# Designing a minibinder against a carrier domain

A leucine near the start of a helix stands out on this target, a carrier domain-containing protein from Streptosporangiaceae. Two helices of the starting 85-residue minibinder meet over its side chain.

Target sequence: MPDIDERLRNFVDFLGTQPMAPELTYDEVARSRSRAELGISSLNILILVNSYIEEKANGRIALRPEWVPMLEDIDGILSVIEEIDASAPAEV

Starting binder: SEESEEQREYAIRFMRAIKRLIREEIEEAEKEGKPGKFSPAKVKGIRRLLANVFSHSDYDEEFEEGLRRFQRSVEEKLEKLERRQ

Backbone model:
Amino acid sequence: MPDIDERLRNFVDFLGTQPMAPELTYDEVARSRSRAELGISSLNILILVNSYIEEKANGRIALRPEWVPMLEDIDGILSVIEEIDASAPAEV
Amino acid sequence: SEESEEQREYAIRFMRAIKRLIREEIEEAEKEGKPGKFSPAKVKGIRRLLANVFSHSDYDEEFEEGLRRFQRSVEEKLEKLERRQ
């Protein structure tokens, strides 16, 4: 089970693969509480979460409306990512 | 059934929210004198968002046709924005 630092590192690494994500360091993300502080719009965070679903779950997980308020802060974003990881196929 | 109706309702809400957020970004760009500033990556990302909502909606043929018309409308707006400049 990854701890908070590992979860943040993984999130920052994922953002670094995304052409529309801002260039952010681990320290910048770790100091922030909200997606707005990172300069990520409400539309962009949805795009990024969907990209994560496509990468990790082959697009088989539906976006959920209750995720929208969760995506306002960093802890909520990490929780959504973990929900996607837990719902993704565990085998092969 | 009642869960299918709730899923359709959520799909409609998501599609409307996506359209609203796109409109807001177009208006913000126009205020800054930057119409047509959506990057190709952003346009592709929006299209993939719409595809997720559409592919996971449980609906009949009439509702599906309505969602396709809505999706087409948003994509036309994205194309105009991408090619404005």

All structures here are computed, and each change in binding reflects a model's judgement of the interface, not a measurement. Each step makes one or two replacements in the baseline, the best design up to that point.

## Step 1: F14Y and E25D

In the binder's first helix, F14 rests against the target's L63, R64 and P65, while E25 hydrogen-bonds to its S41. Introduced together, F14Y and E25D give a predicted affinity that is severely compromised, and both are dropped. The model finds no reliable binding arrangement. The added hydroxyl may fit badly, or aspartate may be too short to reach the serine.

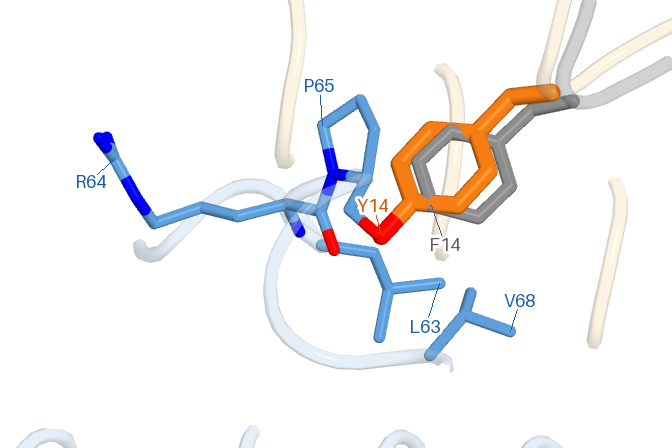
F14Y overlaid on the earlier pose near target L63, R64, P65 and V68, with the old side chain gray, the new one orange and the target blue. These views use one predicted model apiece and draw its polar contacts as dashes; some don't hold up in repeat predictions, and the text doesn't count them.

## Step 2: I12Y and E24D

Neither I12 nor E24, both in helix 1, touches the target consistently. With I12Y and E24D, predicted affinity holds steady, and the baseline stays. The new side chains also remain clear of the target, which probably explains the tolerance.

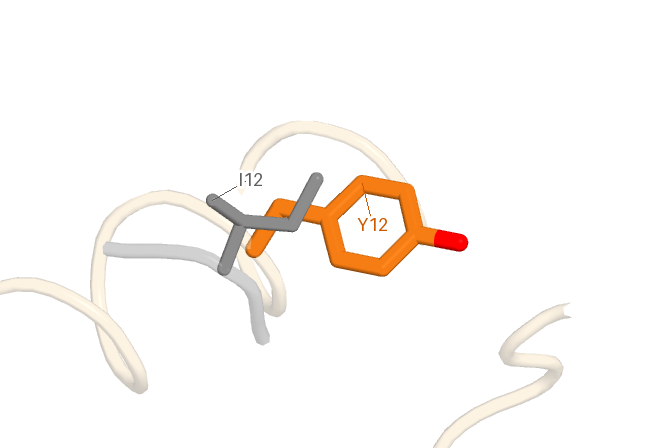
I12Y, with no target residue close enough to draw.

## Step 3: Y10L and F14V

Y10 shares the target's P65 with F14. The binder bearing Y10L and F14V is predicted to engage about as tightly as the baseline, which is retained. The pose shifts: L10 covers the target's L63 and P65, V14 grazes its L46, and the hydrogen bonds to its S41 and N44 disappear. Leucine may partly compensate for the missing phenyl ring.

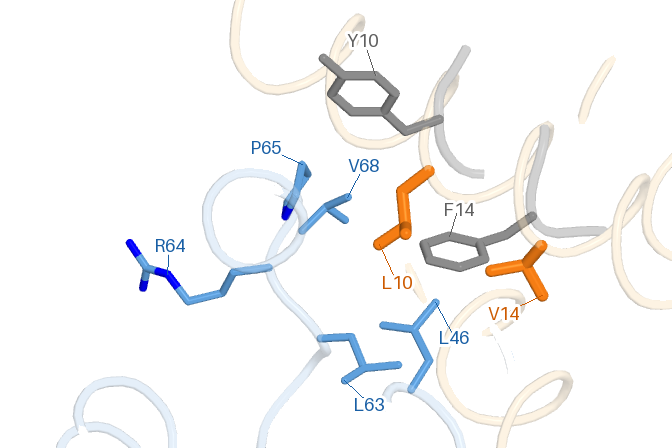
Y10L and F14V, with the old binder overlaid on the new pose, near target L46, L63, R64, P65 and V68.

## Step 4: N52S

N52, in helix 2, hydrogen-bonds to the target's N50 and to the backbone of its I61 and L63. N52S leaves predicted affinity conserved and is not adopted. Serine keeps only the bond to N50, suggesting that a small polar residue can manage without the backbone bonds.

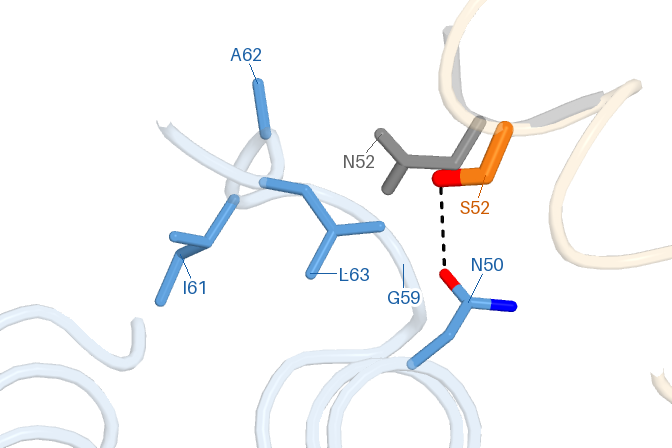
N52S near target N50, G59, I61, A62 and L63.

## Step 5: R48N

R48, in helix 2, forms a salt bridge with the target's E54 and a backbone hydrogen bond with its N50. The binder is modified through R48N, and its computed affinity holds steady, so the baseline stands. The backbone bond survives, while the lost salt bridge apparently contributes little.

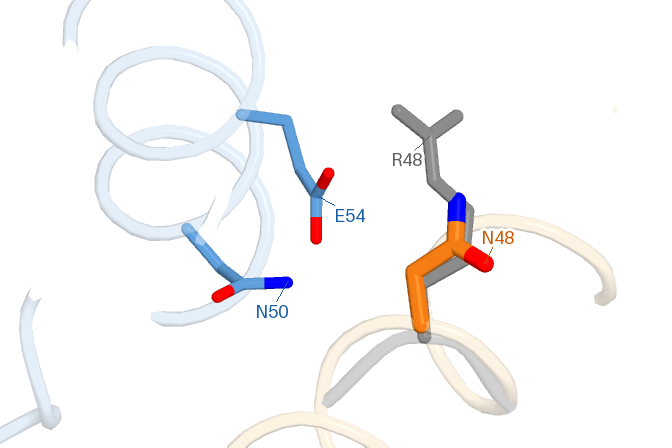
R48N near target N50 and E54.

## Step 6: A41E

A41, in helix 2, just brushes the target's M20. The binder bearing A41E is predicted to engage more tightly and becomes the baseline. Glutamate also only brushes M20, so the contacts do not explain the gain.

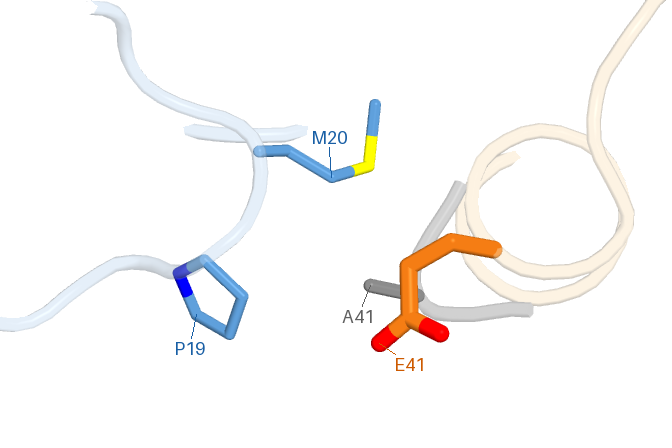
A41E near target P19 and M20.

## Step 7: V53L

V53, in helix 2, has no lasting target contact. V53L gives a compromised predicted affinity and is discarded. Leucine grazes the target's L63, while the binder's I22 and E25 take over from its F38 and K42 against target L43. The extra bulk may alter how the helices sit.

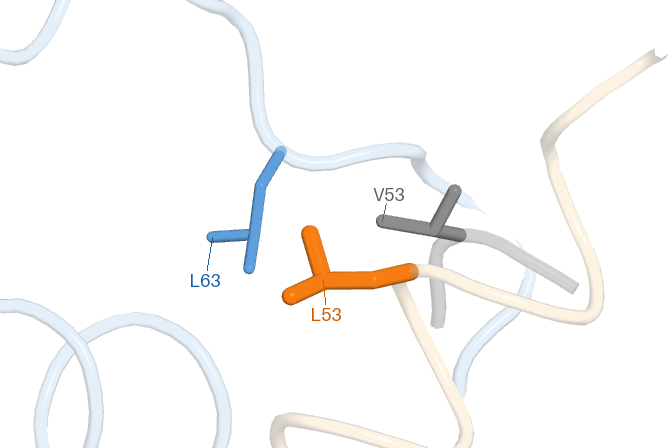
V53L near target L63.

## Step 8: L21I

L21, in helix 1, lies against the target's S42 and L43. With L21I, modelled affinity falls, and leucine is kept. Isoleucine touches the same residues, but the binder's F38 loses target L43 and its L49 loses target I47. Branching nearer the backbone may disturb the surrounding fit.

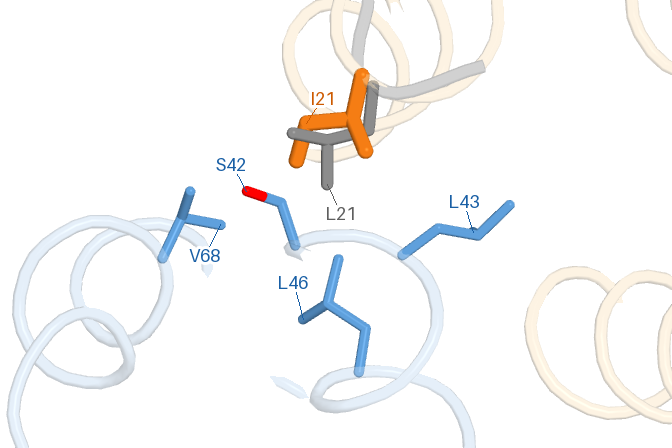
L21I near target S42, L43, L46 and V68.

## Step 9: H56Y

H56, in a binder loop, lies along the target's R60, I61 and A62 and hydrogen-bonds to the backbone of its G59. The H56Y binder is predicted to engage less tightly and is set aside. Tyrosine retains only A62, probably because the larger ring cannot reproduce histidine's fit and hydrogen bond.

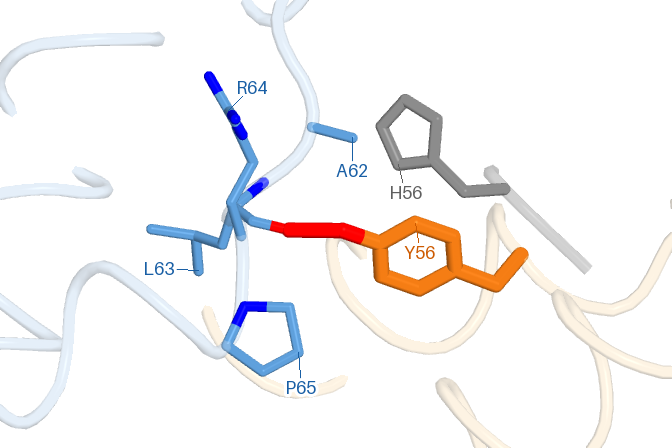
H56Y, with the old binder overlaid on the new pose, near target A62, L63, R64 and P65.

## Step 10: K42N and N52L

K42, in helix 2, touches the target's M20 and L43 and hydrogen-bonds to its N44, while N52 bonds to the target's N50 and nearby backbone. K42N and N52L together severely compromise predicted affinity, and neither is kept. No dependable pose emerges. Asparagine lacks lysine's reach and leucine's side chain cannot hydrogen-bond, so either could be responsible.

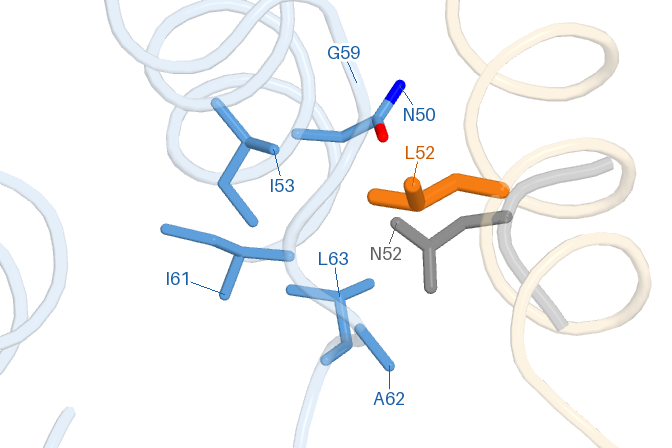
N52L near target N50, I53, G59, I61, A62 and L63.

## Step 11: I22H

I22, in helix 1, makes only glancing contact with the target's L43. The binder is modified through I22H, and its predicted affinity falls sharply, so isoleucine stays. Histidine settles against L43, but the binder's F38 and K42 lose it. A polar ring probably disrupts this hydrophobic cluster.

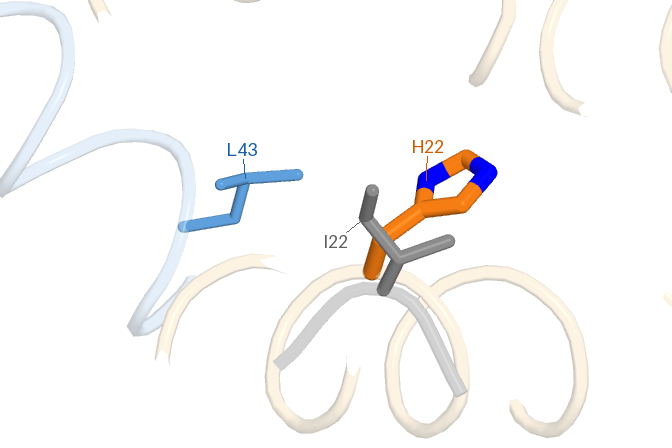
I22H near target L43.

## Step 12: N52Q

N52 still bonds to the target's N50 and the backbone of its I61 and L63. The binder bearing N52Q is expected to engage less tightly and is dropped. Glutamine bonds to the backbone of G59 and I61 and merely touches N50. Since serine keeps the N50 bond and is tolerated, that bond or a short side chain may be what matters.

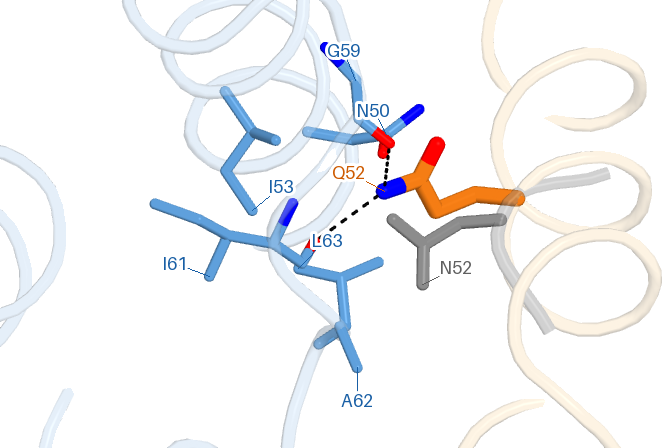
N52Q near target N50, I53, G59, I61, A62 and L63.

## Step 13: E41N

The binder's E41 grazes the target's M20. E41N compromises predicted affinity, and glutamate is retained. Asparagine rests on the target's P19, and contacts around its L43 rearrange. Glutamate outperforms both alanine and asparagine, hinting that length or negative charge helps, although no charged partner appears.

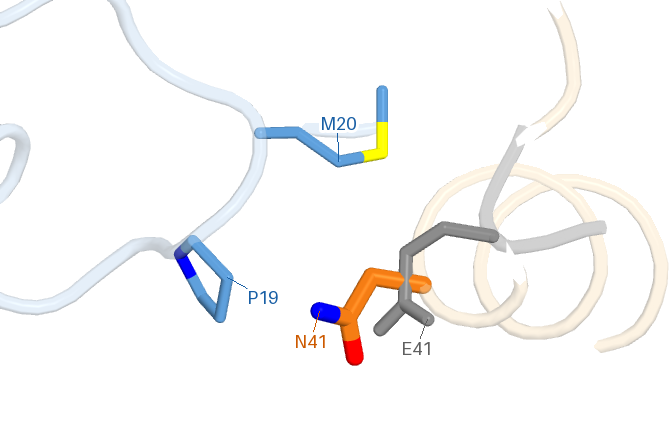
E41N near target P19 and M20.

## Step 14: R13L

In the baseline, R13 of helix 1 leans on the target's P65. With R13L, computed affinity falls, and the replacement is discarded. Leucine makes no lasting contact, and the binder's F38 and K42 leave target L43. Arginine's reach probably helps hold this end of the interface.

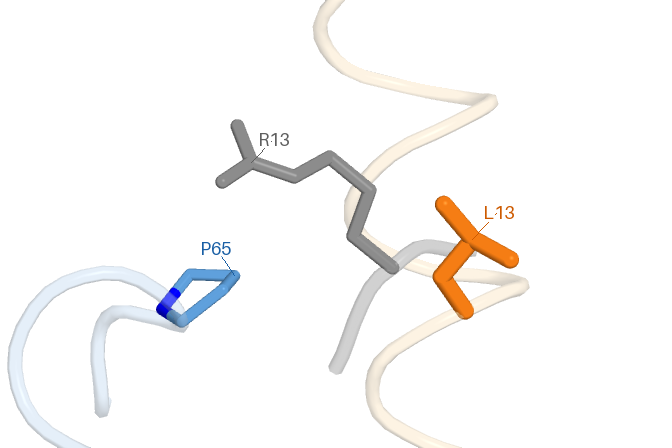
R13L near target P65.

## Step 15: A29M and K37L

A29 in helix 1 and K37 in a binder loop have no regular target contact. The binder bearing A29M and K37L is predicted to engage more tightly, and both carry forward. Neither new residue contacts the target steadily, though the binder's H56 gains a hydrogen bond to the backbone of target R60. The benefit may be indirect and cannot be assigned to either replacement.

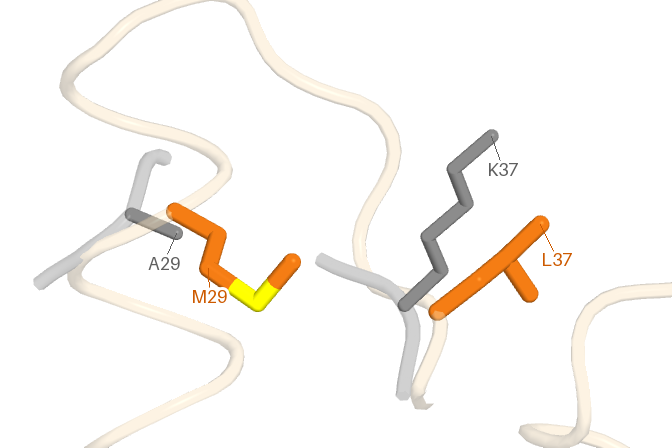
A29M and K37L, with no target residue close enough to draw.

## Step 16: Y10R

The binder's Y10 rests on the target's P65. Y10R gives an improved predicted affinity and joins the baseline. Arginine keeps that contact despite approaching the like-charged target R64, and the binder's R13 gains a salt bridge with target E66. That new pairing may outweigh the repulsion.

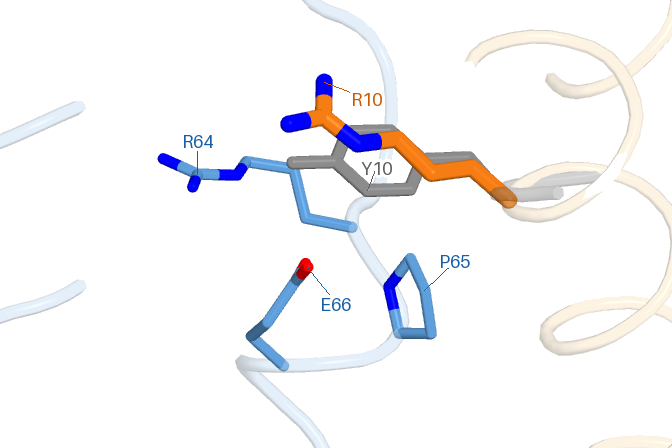
Y10R near target R64, P65 and E66.

## Step 17: V43A and R84L

The binder's V43, in helix 2, and R84, near its C-terminus, lack steady target contacts. With V43A and R84L, modelled affinity falls steeply, and both are dropped. Neither gains a contact, yet the binder's F38 and K42 lose target L43. Altered packing within the binder is one possible cause.

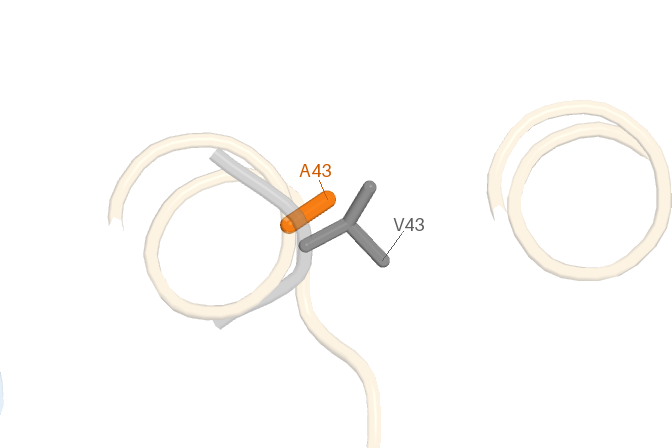
V43A, with no target residue close enough to draw.

## Step 18: L21F

The binder's L21 sits against the target's S42 and L43. The L21F binder is predicted to engage less tightly and is not kept. Phenylalanine reaches the target's L46 and V68 as well, but more contact need not mean a better fit. Together with L21I, this suggests a preference for leucine's particular shape.

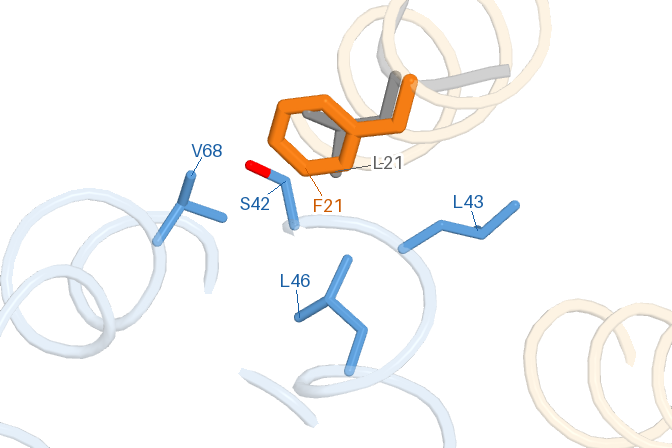
L21F near target S42, L43, L46 and V68.

## The resulting design

The best design is the baseline from step 16, carrying Y10R, A29M, K37L and A41E. Its interface is modelled with confidence, and its predicted binding is far better than that of the starting binder.

Final binder: SEESEEQRERAIRFMRAIKRLIREEIEEMEKEGKPGLFSPEKVKGIRRLLANVFSHSDYDEEFEEGLRRFQRSVEEKLEKLERRQ

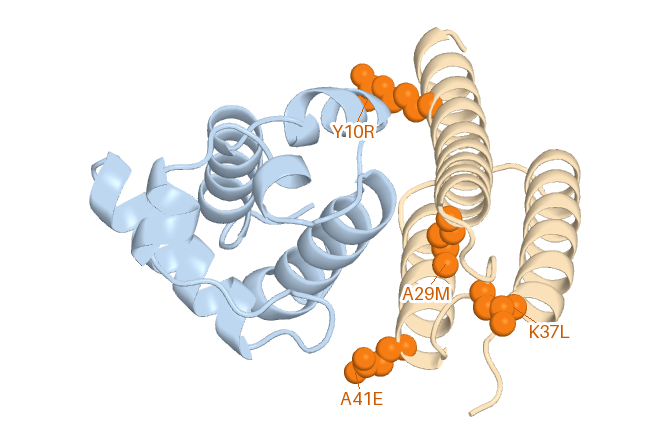
The final complex, with the target pale blue, the binder pale orange and side chains that differ from the start as orange spheres.

## What this target wants

The predictions favor hydrophobic cover for the target's L43, L46 and I47, supplied by the binder's L21, F38, I46 and L49 and the long chain of K42. Binder position 21 does better with leucine than isoleucine or phenylalanine, and position 22 much better with isoleucine than histidine. Around the target's P65, they favor arginines at binder positions 10 and 13, with F14 alongside and R13 paired to target E66.

For the target's N50 and the loop from G59 to L63, the model prefers a short polar residue at binder position 52 and histidine at 56. Glutamate is favored at binder position 41, as is the M29 and L37 pair, while R48's salt bridge appears dispensable. The binder's E25 and K42 bond to target S41 and N44, but neither is tested alone.

The predictions argue against extra bulk at binder positions 21, 52, 53 and 56. They also caution against treating residues outside the interface as free to change, since many weaker variants pull the binder's F38 and K42 off the target's L43.